# A nanobody against a Rhodospirillales solute-binding protein

An isoleucine in one of the target's strands offered its backbone for a direct hydrogen bond with the backbone of a nanobody. The target was a solute-binding protein family 3/N-terminal domain-containing protein from Rhodospirillales, and the site ran from that strand across neighbouring helices and loops. All structures and binding outcomes here were computed by prediction, and none was measured.

Target sequence: MIKTLFCGWLFCFLTLGNVSALEFYTEDFPPYNYMEGKELKGIGPNIIRELSKEVGEEPKITVLPWARAYKYAQEIPEVGIFSIVRTPKREDVFHWVGPLYTVRIGLYAEKANKHLYQGTNEENLDQARKVGNIAVQLGGAGEELLTTLRFQNLNKIVNVNKAMFLLLKGRYDLLETSDAYMSYMAKEEGISVDVVSEIALIGQYDMYLAFSKSTPLEVVQKWQDALDRLRQRQSVGNPS

Starting nanobody: EVQLVESGGGLVQAGGSLRLSCVASGIFSVNYSMAWYRQPPGNERDWVATILQVATSKADSVKGRFTVSRDNAKNTLYLQMNSLEPEDTATYYCWDINNKIWGQGTLVTVSS

Computed backbone of the complex, before any changes:
């Protein structure tokens, strides 16, 4: 009777294993990561969920303003941030898993001002340095990249969800963002995306999963291996 | 470890052209930013040009005369210098912004 009770208790403790959800941060940035009602959608969360299945983890994903998500991913031990551009400034801040997907990043003007940007990409960038202000997301990749290009006219915004509206109202001369974001927000507002124009390309950037620096390298490698397996299955089943 | 080696410097007459190369050993990702700097004799290094994946920027003093480009298949950064002036005389350095590594430099001398 005593052996059975102790064995039952010991088996319960041994079978309860250490199951914990890995925490991930991201932003609301449609169509890549976005809330539709209470549901988190987009290619970013979908890939994170697939990788979580591969590694046997239950993911906990929290959507935050980008600057806060980025700060938390630097400061909180053993957490991830995803849909993040891997830039020179960020390289030594995180452990990287990726790439997950690609984003086209450009500068956008309202259509009425397109005529100011009739040159090559470099000439249009030079013209962009002369405008009153360019809206960028605070702490975003665009702020870092345009600062690296020595732009002096950046206006750093916290909430990007109104950025297209403010561009059309003349609050900003240019907006740094992705083509997919502009198309999504135009559709949400019931307006033609043709009211804006891309006047310069910054680049096409791979988006990553980044773990806080304190994350054990074996955890980072486990997630990279899961991504490599997912990519191998996709390549065999749907070669491109 | 990344190493950067510049070449293509030399003596040129004012109004002439040179093409500088910076060959990188090691990892040279298309996502990393590169730059050219120059150090005139007896002066500090001055920024010349930056290139991201696609977007570029240049110092006003070289605009219209210098073009920065990259060939990622060859791990090479280029600086095409046209309409050279005596004020362009300097040691030219490439800079890997991500790895924070300088090349050894290549001397350009522009005579009048």
């Amino acid at each position: 009777m005593i052996k059975t009770l102790f064995c039952g208790w010991l088996f319960c403790f041994l079978t309860l294993g250490n199951v914990s959800a890995l925490e991930f941060y991201t932003e609301d940035f449609p169509p890549y990561n976005y809330m539709e009602g209470k549901e988190l959608k987009g290619i970013g969360p979908n890939i994170i969920r697939e990788l979580s299945k591969e590694v046997g983890e239950e993911p906990k994903i929290t959507v935050l303003p980008w600057a806060r998500a980025y700060k938390y991913a630097q400061e909180i031990p053993e957490v991830g941030i995803f849909s993040i551009v891997r830039t020179p400034k960020r390289e030594d801040v995180f452990h990287w898993v990726g790439p997950l997907y690609t984003v086209r990043i450009g500068l956008y003007a309202e259509k009425a001002n397109k005529h100011l940007y009739q040159g090559t990409n470099e000439e249009n960038l030079d013209q962009a340095r002369k405008v009153g202000n360019i809206a960028v997301q605070l702490g975003g990749a665009g702020e870092e990249l345009l600062t690296t290009l020595r732009f002096q006219n950046l206006n750093k915004i916290v909430n990007v969800n109104k950025a297209m509206f403010l561009l059309l109202k003349g609050r900003y001369d240019l907006l740094e963002t992705s083509d997919a974001y502009m198309s999504y927000m135009a559709k949400e507002e019931g307006i033609s995306v043709d009211v804006v124009s891309e006047i310069a390309l910054i680049g096409q950037y791979d988006m990553y999963l980044a773990f806080s620096k304190s994350t054990p390298l074996e955890v980072v490698q486990k997630w990279q291996d899961a991504l490599d397996r997912l990519r191998q299955r996709q390549s065999v089943g749907n070669p491109s | 470890e990344v190493q950067l080696v510049e070449s293509g410097g030399g003596l040129v007459q004012a109004g002439g052209s040179l093409r500088l190369s910076c060959v990188a050993s090691g990892i040279f990702s298309v996502n990393y930013s590169m730059a050219w700097y120059r150090q005139p004799p007896g002066n500090e290094r001055d920024w010349v040009a930056t290139i991201l994946q696609v977007a570029t920027s240049k110092a006003d003093s070289v605009k219209g005369r210098f073009t920065v480009s990259r060939d990622n298949a060859k791990n090479t950064l280029y600086l095409q210098m046209n309409s050279l002036e005596p004020e362009d005389t300097a040691t030219y350095y490439c800079w890997d912004i991500n790895n924070k590594i300088w090349g050894q430099g290549t001397l350009v001398t522009v005579s009048s």

Numbering is sequential along each chain and follows no antibody scheme. At the start, the binder's CDR2 lay between the target's Leu201–Tyr205 strand, which includes that isoleucine, Ile202, and the helix bearing Leu145 and Leu149. CDR1 and CDR3 touched the target at Glu91 and Pro88. Each design made one replacement in the current lead, initially the starting nanobody.

## A55I

A55I underperformed the starting nanobody by a wide margin in silico and was dropped. Ala55 in CDR2 had made the backbone bond to the target's Ile202 while nestling against that residue and Leu149. The variant could not be placed reliably on the target. A branched side chain may have left too little room for the backbones to meet.

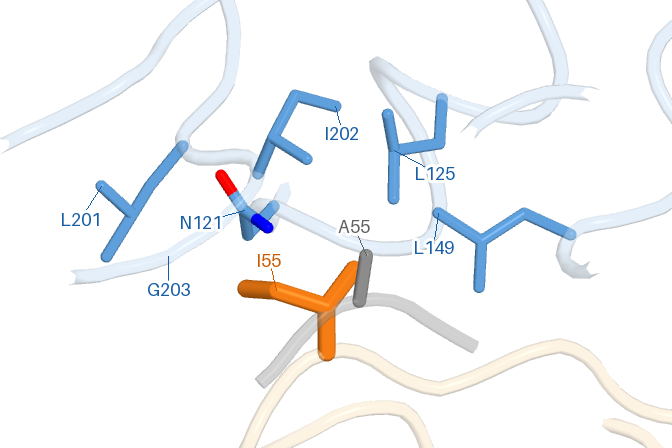
A55I beside the target's Leu149 and Ile202, with the old side chain gray, the new one orange and target residues blue. Each close-up shows one of several predicted models, with close polar atoms joined by dashes; the text follows the consensus of the predictions, so the two can differ.

## Q53L

Q53L also underperformed badly in silico and was discarded. Gln53 in CDR2 had hydrogen-bonded to the backbone of the target's Gln204 and rested against Gln204 and Tyr205. Leucine has no side-chain donor or acceptor, and losing that bond may explain why no dependable binding geometry emerged.

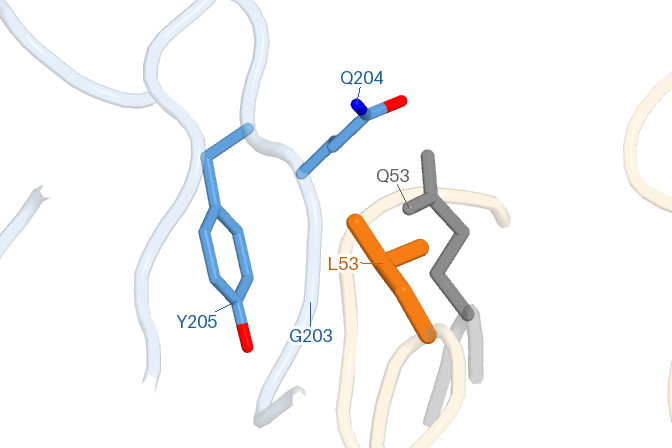
Q53L with the target's Gly203, Gln204 and Tyr205.

## Q53R

With Q53R, the nanobody underperformed in silico, so glutamine stayed. Arginine preserved the bond to the target's Gln204 backbone and the contact with Tyr205, but no longer packed against Gln204. The hydrogen bond alone was evidently insufficient, perhaps because a long, charged side chain fitted the strand less well.

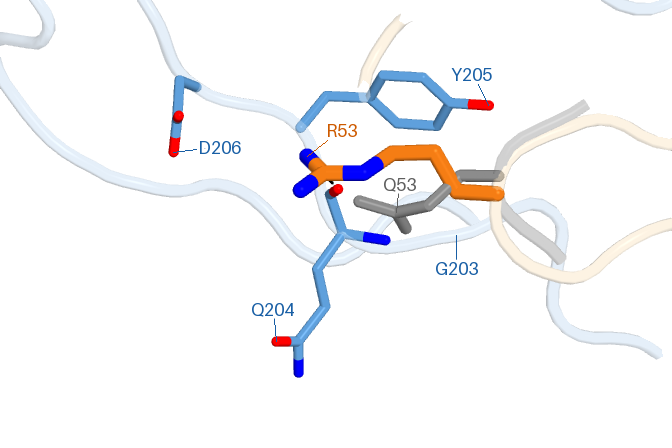
Q53R along the target strand from Gly203 to Asp206.

## V54L

The V54L design underperformed the current lead in silico and was set aside. Valine at this CDR2 position had covered the target's Leu201 and Gly203, whereas leucine touched only Leu201. Glycine leaves a flat patch of backbone exposed, which compact valine probably covered more easily.

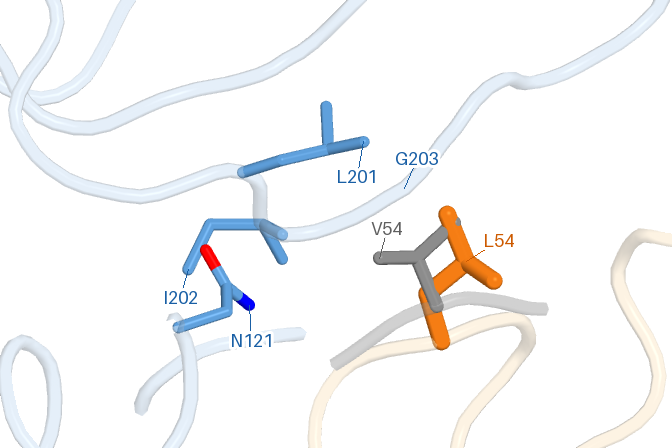
V54L near the target's Leu201, Ile202 and Gly203.

## S33Y

S33Y outperformed the starting nanobody in silico and became the current lead. Ser33 in CDR1 had only grazed the target's Pro88 and Thr148. Tyrosine reached Pro88, Leu145 and Tyr205, suggesting that its ring filled a largely nonpolar gap. Elsewhere, the binder's Ile97 settled against Pro88 and its Ser57 gained a hydrogen bond to the target's Arg129, while its Leu52 lost touch with Thr148.

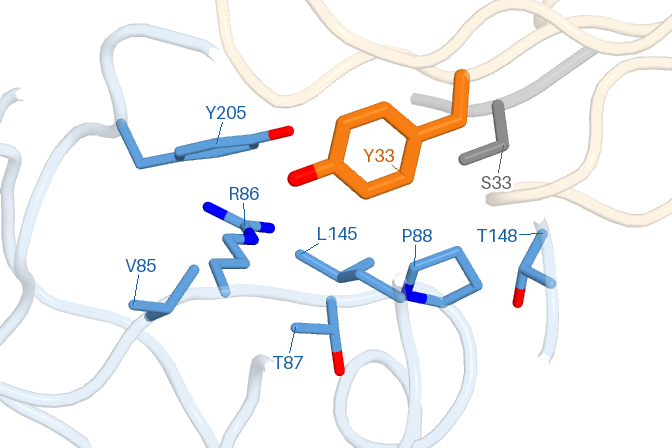
S33Y among target residues including Pro88, Leu145, Thr148 and Tyr205.

## I97L

Adding I97L gave a design that outperformed the current lead in silico, and S33Y/I97L was carried forward. Both isomers at this CDR3 position lay against the target's Pro88, so the differences appeared around them. The binder's Asn98 now packed against and hydrogen-bonded to the target's Glu91, and its Lys100 bonded to the Pro88 backbone, although Tyr33 lost contact with Tyr205. Moving the branch point outward may have let CDR3 sit better on this helix.

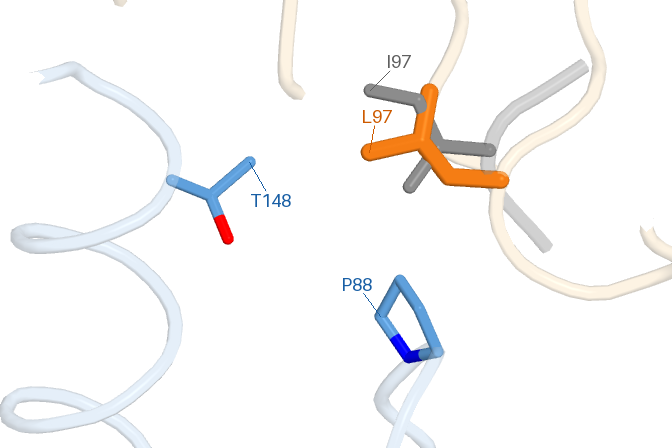
I97L with the target's Pro88 and Thr148.

## T50P

T50P underperformed severely in silico and was not kept. Thr50 in CDR2 had merely brushed the target's Thr148 and Leu149, yet the variant had no credible docked arrangement. Such light contacts do not explain the result. Proline lacks a backbone NH and restricts the chain, so it may have distorted the base of CDR2.

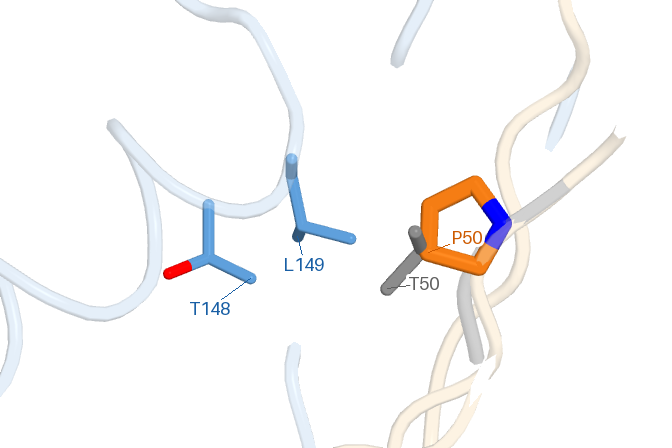
T50P laid onto the earlier design's pose, beside the target's Thr148 and Leu149.

## K100N

In silico, K100N underperformed the current lead, which kept its lysine. Lys100 in CDR3 had formed a salt bridge with the target's Asp92 as well as the bond to the Pro88 backbone. Shorter, neutral asparagine made no persistent contact, and the binder's Asn98 also let go of Glu91. Both reach and positive charge probably mattered at this acidic patch.

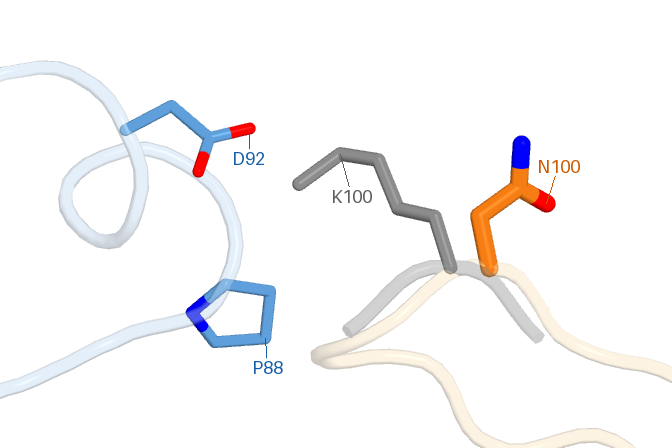
K100N near the target's Pro88 and Asp92.

## V30I

V30I performed on a par with the current lead in silico and was not adopted. Valine and isoleucine at this CDR1 position both leaned on the target's Asp206, and the extra carbon found no new partner.

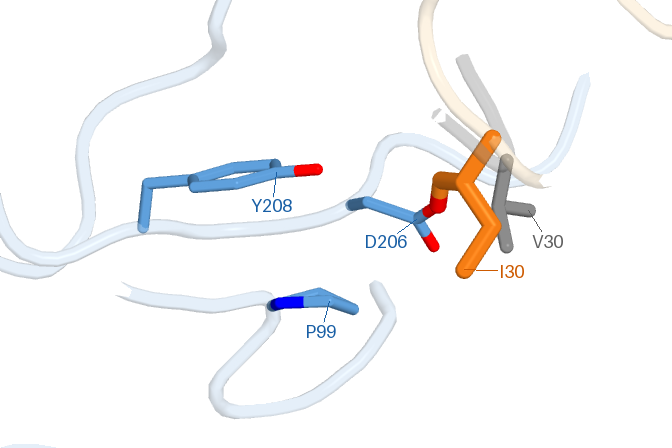
V30I with the target's Pro99, Asp206 and Tyr208.

## A55L

The A55L replacement underperformed heavily in silico, leaving alanine in place. Leucine touched the target's Leu125 and Leu149 as well as Ile202, but alanine's backbone bond to Ile202 disappeared, and the binder's Val54 came off Gly203. Together with A55I, this suggested that bulk here pushed CDR2 away from the strand, a cost that added hydrophobic contact could not repay.

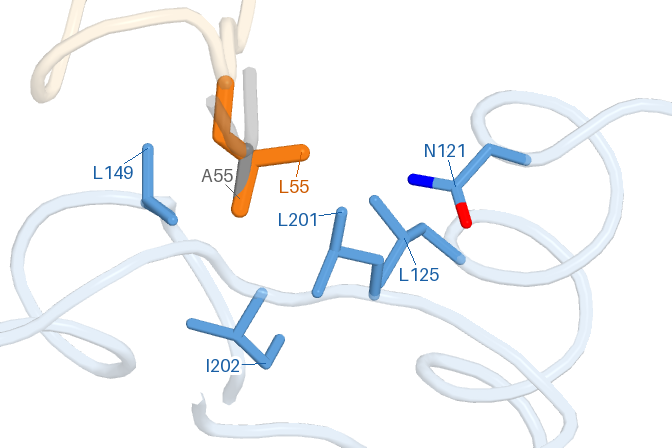
A55L among target residues including Leu125, Leu149 and Ile202.

## V54H

V54H underperformed in silico, and valine was retained. Histidine kept the contacts with the target's Leu201 and Gly203 and added a hydrogen bond involving backbone with Asn121, while the binder's distant Asn98 stopped packing against Glu91. The local contacts do not account for the outcome. Since leucine had also fared worse, valine's small, branched shape may simply have suited the position.

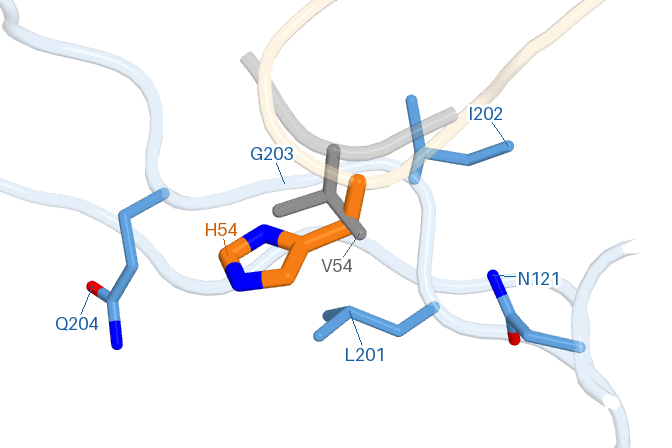
V54H near the target's Asn121 and the Leu201–Gln204 stretch.

## L97E

Against the current lead, L97E underperformed in silico and was rejected. Glutamate still touched the target's Pro88, and the binder's Tyr33 gained contact with Thr148. However, Asn98 lost its hold on the target's Glu91, and Lys100 its bond to the Pro88 backbone, undoing the gains that came with leucine. A carboxylate was probably a poor match for a proline ring close to acidic Glu91 and Asp92.

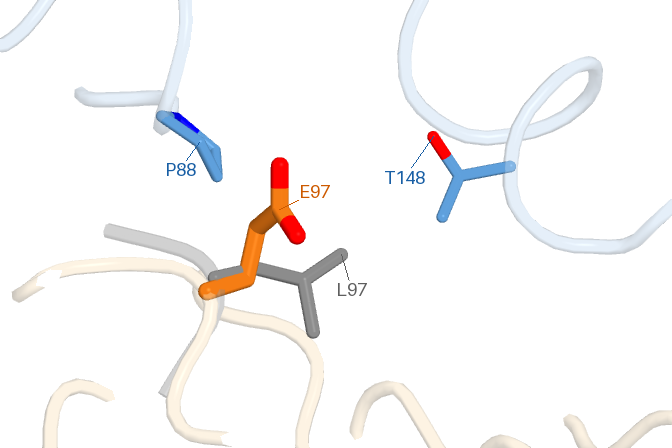
L97E with the target's Pro88 and Thr148.

## N99Y

N99Y neither outperformed nor underperformed appreciably in silico, so asparagine remained. Asn99 in CDR3 had scarcely reached the target's Glu91, and tyrosine formed no lasting contact. This side chain seemed to contribute little to the interface.

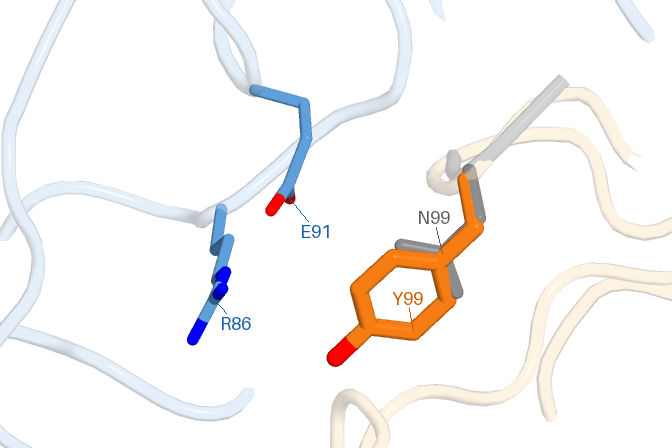
N99Y near the target's Arg86 and Glu91.

## Q53N

Q53N roughly matched the current lead in silico and did not displace it. Like glutamine, asparagine packed against the target's Gln204 and bonded to its backbone, and it also touched Gly203 and Tyr205. Set beside the earlier leucine and arginine designs, this pointed to a preference for a neutral amide of either length.

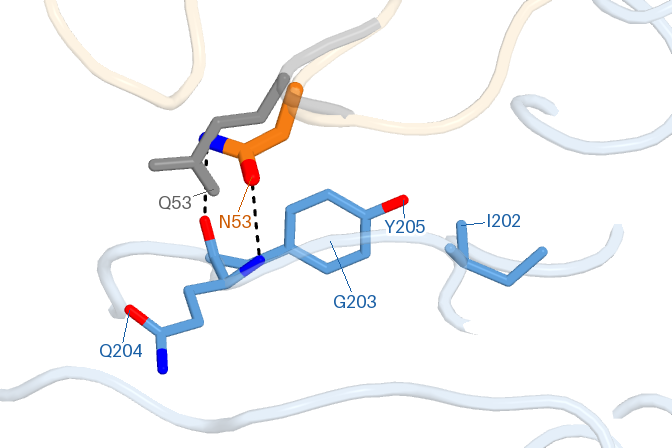
Q53N along the target strand from Ile202 to Tyr205.

## The final design

The best design overall was S33Y/I97L, which far outperformed the starting nanobody in silico and had a confidently predicted interface.

Final nanobody: EVQLVESGGGLVQAGGSLRLSCVASGIFSVNYYMAWYRQPPGNERDWVATILQVATSKADSVKGRFTVSRDNAKNTLYLQMNSLEPEDTATYYCWDLNNKIWGQGTLVTVSS

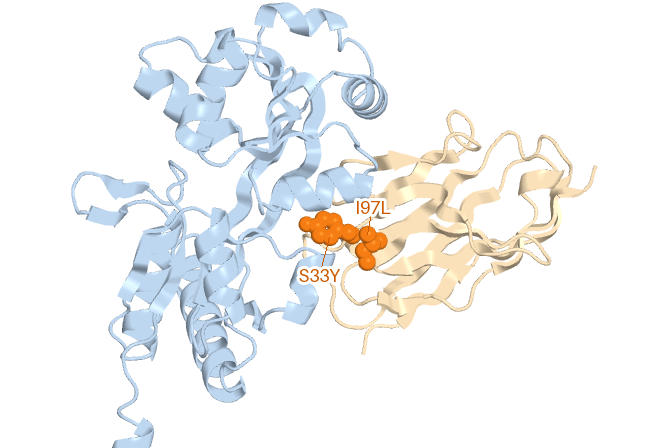
The whole final complex, with the target pale blue, the binder pale orange and the side chains that differ from the start as orange spheres.

## What this target wants from a binder

The predictions favored a CDR2 held close to the target's strand: a neutral amide at binder position 53 for the Gln204 backbone, valine at 54 over Leu201 and Gly203, and a small alanine at 55 for the backbone bond to Ile202. Around the target's Pro88, they favored tyrosine at 33, leucine at 97 and a long, positive lysine at 100 reaching Asp92, with the binder's Asn98 engaging Glu91.

The binder's Leu52 and Ser57 against Leu149, and its Lys58 and Lys63 paired with the target's Glu122 and Asp126, also supported the modelled interface but were never varied. Positions 30 and 99 tolerated the replacements tried. The predictions argued against larger side chains at 54 and especially 55, leucine or arginine at 53, proline at 50, negative charge at 97, and a short, neutral residue at 100.